Scientist: How does an antibody grip a surface where leucine and methionine sit among charged side chains and exposed backbone? That is the problem at this helix-and-loop site on a bacterial ASCH domain-containing protein.

The target sequence is: MPALSIRQPWAWLIVHGHKDIENRDWPTNFRGRLLVHAGQTMARRYYDETCEELLRMGLLPASMPAYEDLPRGGFVGWAHVTDCRQHHPSPWKQDGSHGFVLRDSSPIPFVPFKGRLGFFNVPKEAVPS

The starting antibody Fv is: VH: EVQLVQSGAEVKKPGASVKVSCKASGYISDKYVIHWVRQAPGQGLEWIGGINFDSGYTVYRRKFQGRVTMTADTSTSTVYMELSSLRSEDTAVYYCARPEGTIGLPVWGQGTLVTVSS VL: DVQVTQSPSSLSASVGDRVTITCRSSQSLRYENGKNLLSWYLHKPGKAPQLLIYEASSRASGVPDRFSGSGSGTDFTLTISSLQPEDFATYYCMQNLKLPLTFGQGTKVEIK

Here is the predicted structure of the unmutated complex.
Amino acid sequence: MPALSIRQPWAWLIVHGHKDIENRDWPTNFRGRLLVHAGQTMARRYYDETCEELLRMGLLPASMPAYEDLPRGGFVGWAHVTDCRQHHPSPWKQDGSHGFVLRDSSPIPFVPFKGRLGFFNVPKEAVPS
Amino acid sequence: EVQLVQSGAEVKKPGASVKVSCKASGYISDKYVIHWVRQAPGQGLEWIGGINFDSGYTVYRRKFQGRVTMTADTSTSTVYMELSSLRSEDTAVYYCARPEGTIGLPVWGQGTLVTVSS
Amino acid sequence: DVQVTQSPSSLSASVGDRVTITCRSSQSLRYENGKNLLSWYLHKPGKAPQLLIYEASSRASGVPDRFSGSGSGTDFTLTISSLQPEDFATYYCMQNLKLPLTFGQGTKVEIK
């Protein structure tokens, strides 16, 4: 199963359907179901600054977990990569990035797992269902 | 479709507190954020702070830290801004407004005049 | 904090005139999506501010074509191509790149 490591809190925002773009400086031809891995690193200042940015923009979900409650260093859910675009109207799209367009996201119970750079393959038995 | 309706004008004495309400009407599927902005007579617009309606997460402008409290009542779709230890300089029209992504503040309440005088 | 400065503070104009208001930011307002997060508002006494221009150059829904915005980075301009009687008001720019949200001091457009 292909997986991608994404920094918190962005991984949470993706698997709960709030964020529909994953920005990368490299393109992909991959399309299909993606296992979302939450990266290990998230400084408290980074989390606080991210919440302030989302508050400013009116994009902060009510259910956004506290810093202490965000799982890190493992699988957090699924997304479906439908496209890879250099231009997209989503407020989540960064200028100059390759935006992986995401649909049908869903969370799973946290599964600890060491992440890797880029897309990586995961045995099916590493996650339930 | 979202409308913001604020409570009526208030007259207060120095040292008192005021609590202004902002009721959202119209339905949207996402939870929303409310910002508060004021304008004193002869002055420009000044941001006070913002609140995430459902979580109660708040950010206040440093100058108001310790005097302002923002709260929300999800059952009535209403946010509140309370300003304490009022001074004559706090005389202003207080607005609630809804941010929208990179657009800024497209939706505003009608404003609430708060007058602080002895 | 990001400082935003408007010029002029006031101006007198006649119906039909072309009016130009400038706004300068203490730092670039270019956001990650390539847009400049600078908005323009019209404000009349007793009324709420009204959004005119967002992302420096995009006109808000229902705003007449005579209003246009331009600029990038730190320098921005609001232009009213042919001033109408309802356009006599105070105009504000606002940066929405960072908290605190900050407004210019305003430009009062008065009838000549």

Colleague: It has to cover the greasy parts while giving the polar groups partners. All the structures and outcomes we discuss are computed predictions, untested by experiment. Residues marked heavy or light are the antibody's, and the rest are the target's. Numbering runs sequentially along each chain and follows no antibody scheme.

Scientist: Heavy D54, in CDR-H2, rests against target A62. What happens to affinity with heavy D54W?

Colleague: Predicted affinity rises, and this mutant becomes the template for further substitutions. The tryptophan also lies against A62. Heavy D30 gains a backbone hydrogen bond to A62, and heavy K31 now touches and hydrogen-bonds to H18, though heavy N52 stops packing against L60. The benefit may come from a better seating of neighbouring CDR-H1.

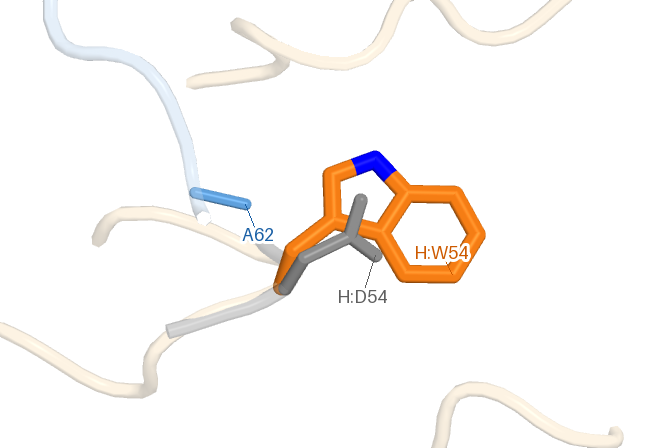
Heavy D54W beside target A62, with the old side chain gray, the new one orange and the target blue. Only one of the repeated predictions is pictured each time, with dashes for its possible hydrogen bonds; the text counts only contacts that most of the models share.

Scientist: Heavy D30, in CDR-H1, now has that backbone bond to A62. Any binding benefit from heavy D30R?

Colleague: None. It's a predicted liability. The backbone bond survives, but heavy K31 loses its hydrogen bond to H18. Perhaps a second positive charge next door unsettles the lysine.

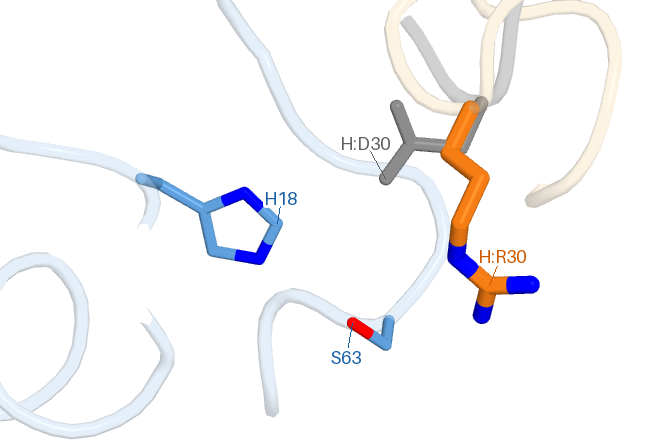
Heavy D30R with target H18 and S63.

Scientist: In CDR-L1, light R30 forms a salt bridge with target D95, which light G34 only grazes. Is binding diminished in light R30N/G34W?

Colleague: Yes, greatly, by prediction. The mutant has no reliable modelled pose, so there are no contacts to interpret. Losing the charge or crowding the loop with tryptophan could each be responsible.

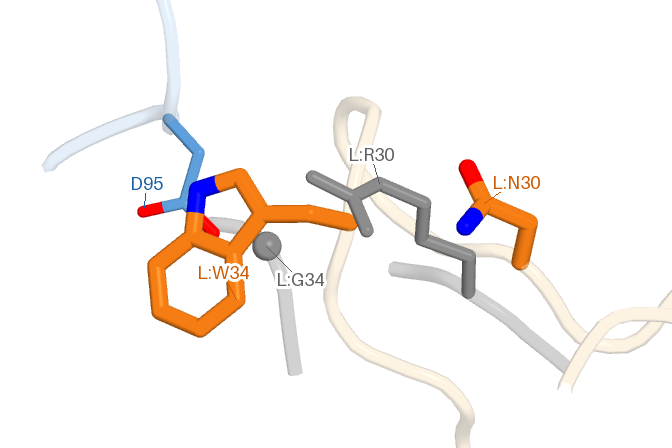
Light R30N/G34W with target D95.

Scientist: Heavy G101, in CDR-H3, makes a backbone hydrogen bond with M57. Light E32, in CDR-L1, touches and hydrogen-bonds to Q94, pairs backbones with D95, and sits near the like-charged E53. How should heavy G101T/light E32R rank against the template?

Colleague: Above it in predicted binding, so both substitutions carry forward. The arginine forms a salt bridge with E53, giving up the Q94 hydrogen bond but keeping the other contacts. The threonine retains the M57 bond and adds packing against L59 and P91. Turning repulsion into attraction and filling space are both plausible gains, but neither is tested alone.

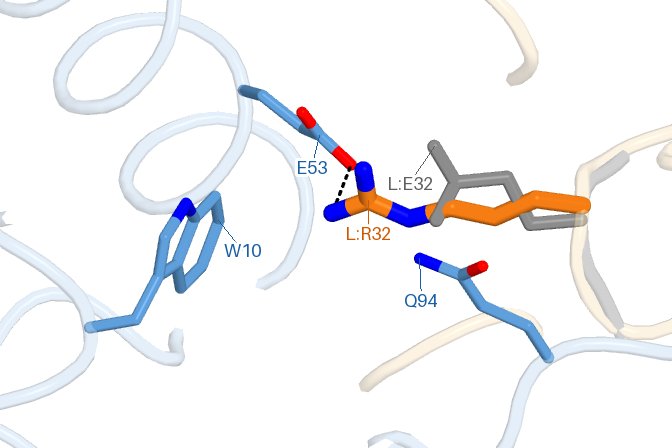
Light E32R with target W10, E53 and Q94.

Scientist: Heavy N52, in CDR-H2, hydrogen-bonds to the L60 backbone. What does heavy N52Q do to affinity?

Colleague: Computed affinity rises sharply, making this the new template. Glutamine keeps the bond and also packs against L60, while heavy S55 eases away from A62. The extra methylene probably lets the amide reach its partner while covering some of the leucine.

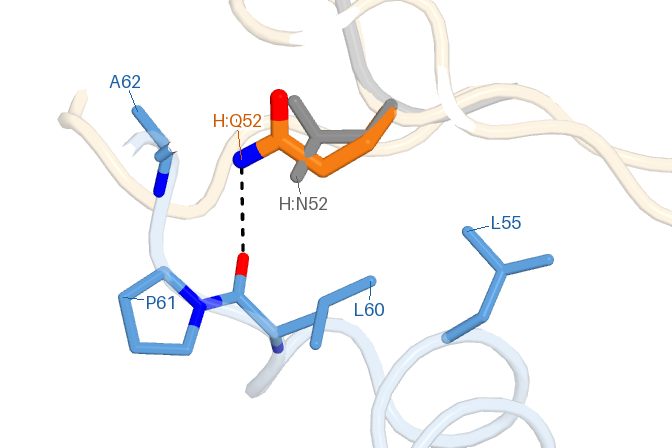
Heavy N52Q with target L55, L60, P61 and A62.

Scientist: In the same loop, heavy Y57 lies across C51, L55 and L60. Does heavy Y57D bring any benefit?

Colleague: No, it's a severe predicted liability. Aspartate scarcely reaches the leucines, and heavy V59 loses its contacts with E52 and L55. Some new packing at A62 apparently cannot make up for replacing a broad ring with a small charge on a hydrophobic patch.

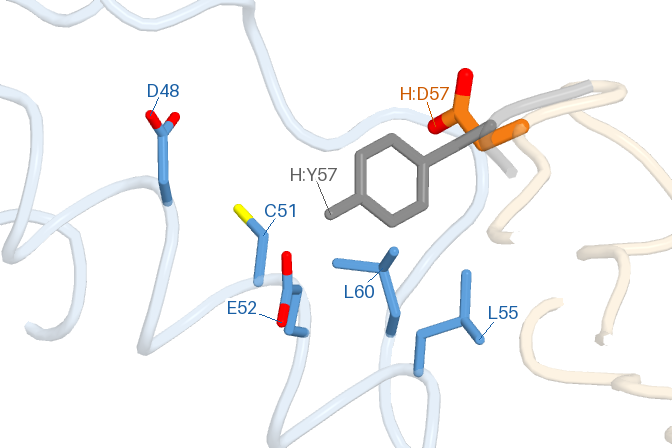
Heavy Y57D with target D48, C51, E52, L55 and L60.

Scientist: Heavy T102, in CDR-H3, only brushes M57. Is binding diminished with heavy T102L?

Colleague: Yes, modelled binding is diminished. Leucine does pack against M57 and P91, but heavy H35 loses its hydrogen bond to the R56 backbone, and heavy P99 comes off M57. The added bulk seems to displace existing contacts.

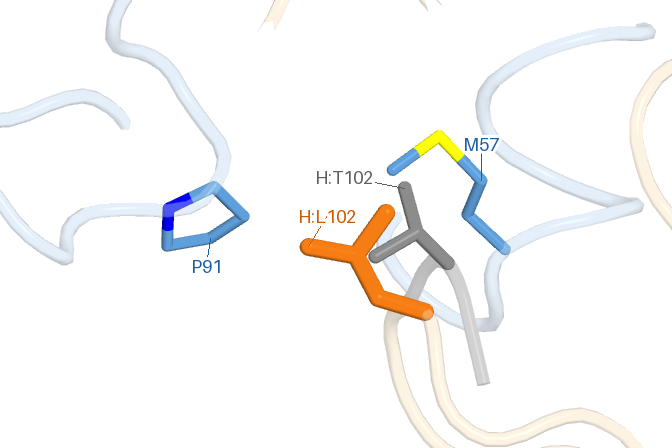
Heavy T102L with target M57 and P91.

Scientist: Heavy P99, also in CDR-H3, sits against R56 and M57. Where does heavy P99E rank?

Colleague: Below the template in predicted binding. Glutamate makes a salt bridge with R56, but the antibody shifts on the target, and CDR-H1 loses its bonds to A62 and H18. The charge pair may be reachable only at the expense of the wider fit.

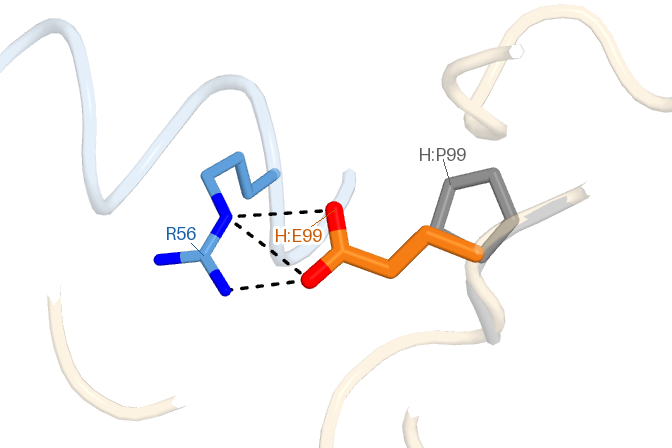
Heavy P99E with target R56, the old binder laid onto the new pose.

Scientist: Heavy S55, in CDR-H2, hardly meets A62, while light L99, in CDR-L3, packs against E52 and R56. What happens to affinity with heavy S55G/light L99F?

Colleague: It is predicted to fall. Both positions keep their partners, but heavy V33 loses L55 and G58, and heavy H35 loses its R56 bond, despite added packing elsewhere. A bulkier ring or a more flexible loop could be the cause, and this pair cannot separate them.

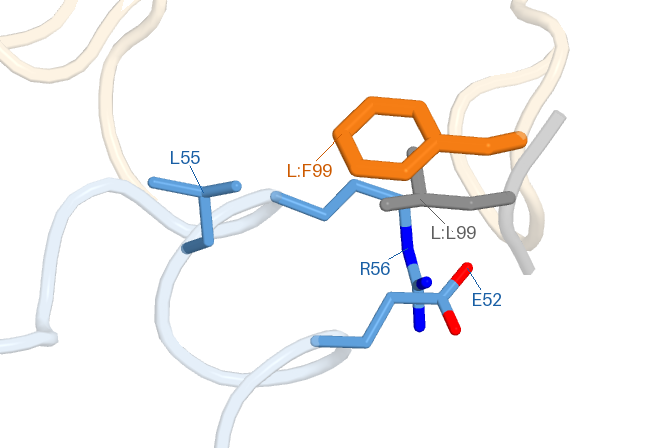
Light L99F with target E52, L55 and R56.

Scientist: Back to heavy T102 and its glancing contact with M57. Any benefit from heavy T102I?

Colleague: None, and the predicted penalty is large. Isoleucine packs against M57, but again heavy H35 loses its R56 bond and heavy P99 loses M57. Both larger hydrophobic residues thus appear to disturb the same neighbours. The contacts don't establish why isoleucine fares worse.

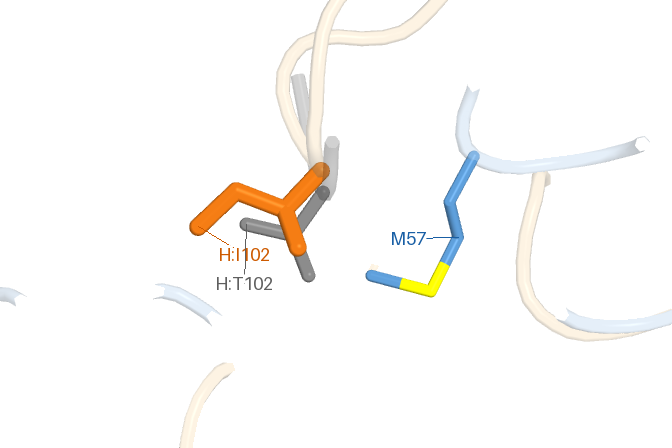
Heavy T102I with target M57.

Scientist: Heavy K31, in CDR-H1, hydrogen-bonds to H18 and lies along H18, L59, L60 and P61. Heavy Q52 holds L60 by packing and a hydrogen bond. Is binding diminished in heavy K31G/Q52Y?

Colleague: Yes, predicted binding drops steeply. Tyrosine touches L55, L60, P61 and A62 and bonds to the L60 and A62 backbone. Glycine, however, makes almost no contact, and heavy H35 loses its R56 bond. Removing the lysine may outweigh the gains, or the tyrosine may itself pry other contacts apart.

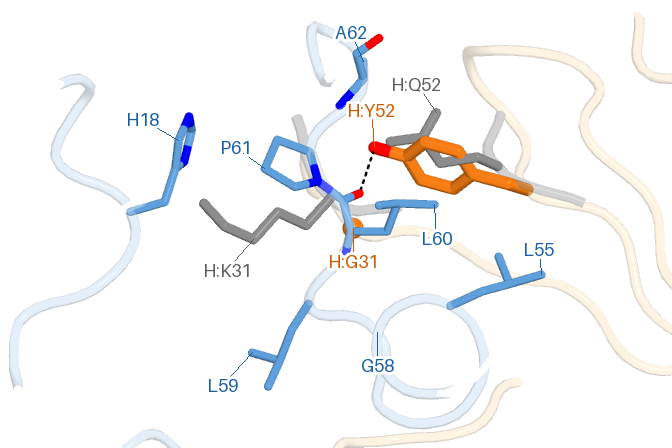
Heavy K31G/Q52Y with target H18, L55, G58, L59, L60, P61 and A62.

Scientist: Take heavy Y57 again, covering C51, L55 and L60. How should heavy Y57T be ranked?

Colleague: Far below the template, by prediction. Threonine only skims the leucines, although heavy Q52 and S55 pick up A62. Since a neutral residue also suffers, charge alone is unlikely to explain the aspartate result. The shared problem is probably the missing ring.

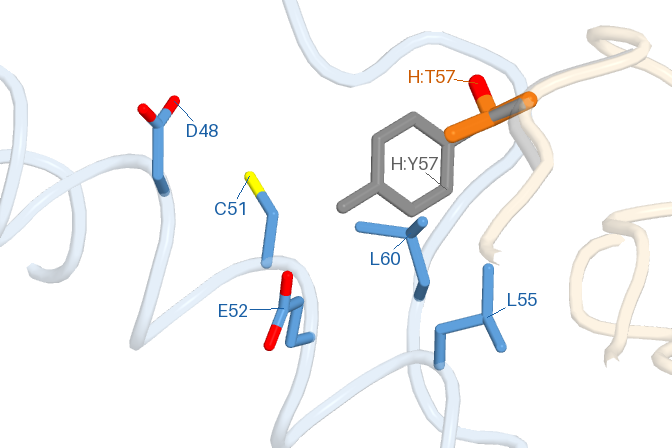
Heavy Y57T with target D48, C51, E52, L55 and L60.

Scientist: And heavy P99, resting on R56 and M57: what happens to affinity with heavy P99N?

Colleague: Expected affinity falls a long way. Asparagine bonds to the R56 backbone, but heavy H35 no longer does, and packing at G58 and L60 thins. With both polar replacements losing ground, I infer that proline's compact, rigid ring helps shape this loop.

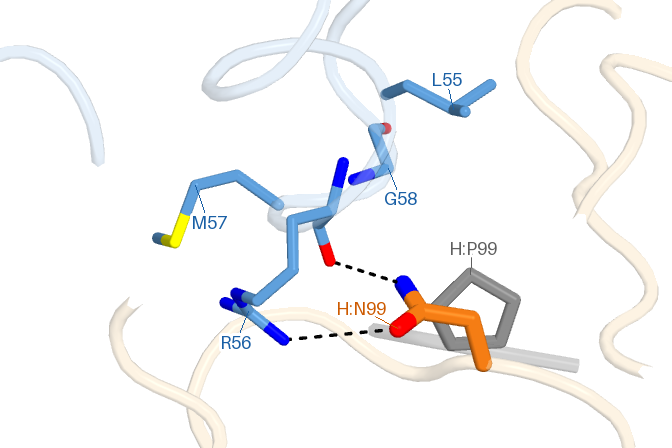
Heavy P99N with target L55, R56, M57 and G58.

Scientist: Light L99 spans E52 and R56 from CDR-L3. Is there a binding benefit from light L99V?

Colleague: No, it's a modelled liability. Valine keeps R56 but loses E52, while heavy P99 gains a contact with G58. The shorter side chain probably cannot bridge the two helix residues.

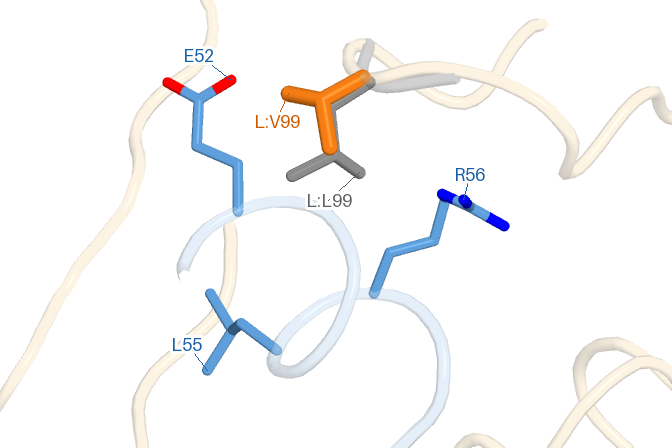
Light L99V with target E52, L55 and R56.

Scientist: Heavy V33, in CDR-H1, nestles against L55 and G58. Is binding diminished with heavy V33Q?

Colleague: No, predicted binding is about the same, and the template stays. Glutamine keeps both contacts and adds packing and a backbone-directed hydrogen bond at L60. Meanwhile heavy K31 loses L60, and heavy H35 moves its bond from the R56 backbone to that of L55. Gains and losses seem to cancel.

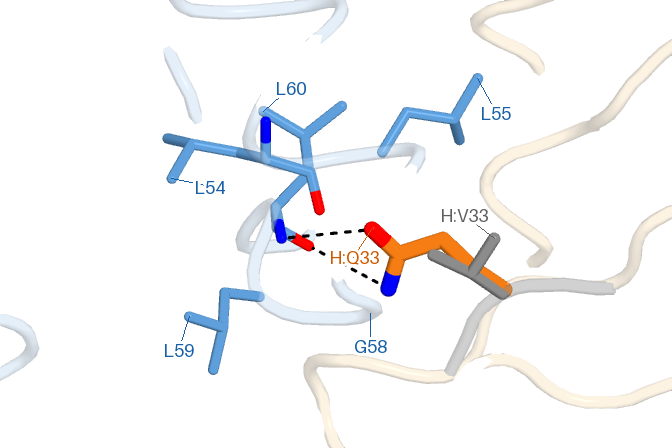
Heavy V33Q with target L54, L55, G58, L59 and L60.

Scientist: Which design comes out best overall?

Colleague: The one carrying heavy N52Q/D54W/G101T and light E32R. It is predicted to bind far better than the start, and its interface is modelled with confidence.

Its sequence is: VH: EVQLVQSGAEVKKPGASVKVSCKASGYISDKYVIHWVRQAPGQGLEWIGGIQFWSGYTVYRRKFQGRVTMTADTSTSTVYMELSSLRSEDTAVYYCARPETTIGLPVWGQGTLVTVSS VL: DVQVTQSPSSLSASVGDRVTITCRSSQSLRYRNGKNLLSWYLHKPGKAPQLLIYEASSRASGVPDRFSGSGSGTDFTLTISSLQPEDFATYYCMQNLKLPLTFGQGTKVEIK

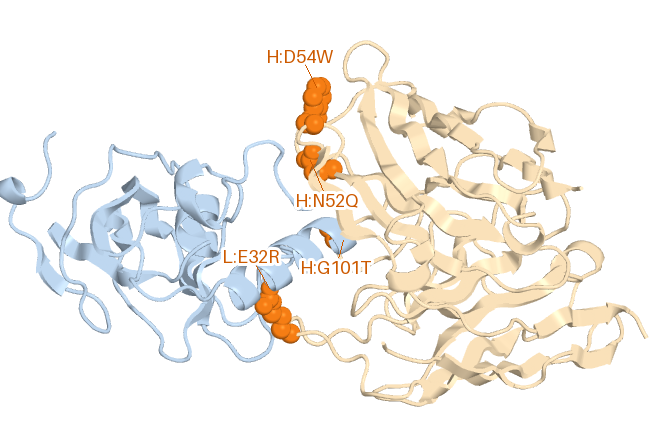
The whole final complex, with the target pale blue, the binder pale orange and the side chains that differ from the start as orange spheres.

Scientist: So what does this target want from a binder?

Colleague: The predictions favor close coverage of the target from C51 to A62. That means a broad aromatic ring at heavy 57, glutamine at heavy 52 to bond and pack at L60, and tryptophan at heavy 54 beside A62. Heavy D30 and K31 extend the grip to H18, while heavy 33 accepts valine or glutamine.

Around R56 and M57, they favor proline at heavy 99, leucine at light 99, a small residue such as threonine at heavy 102, and heavy H35 bonded to the target backbone. Arginines at light 30 and 32 complement D95 and E53, and threonine at heavy 101 adds packing, though the evidence for these three comes from paired substitutions.

Avoid shrinking the side chains that cover the helix, enlarging heavy 102, or making heavy 99 polar. In these predictions, a new contact often fails to pay when it displaces those the neighbours already make.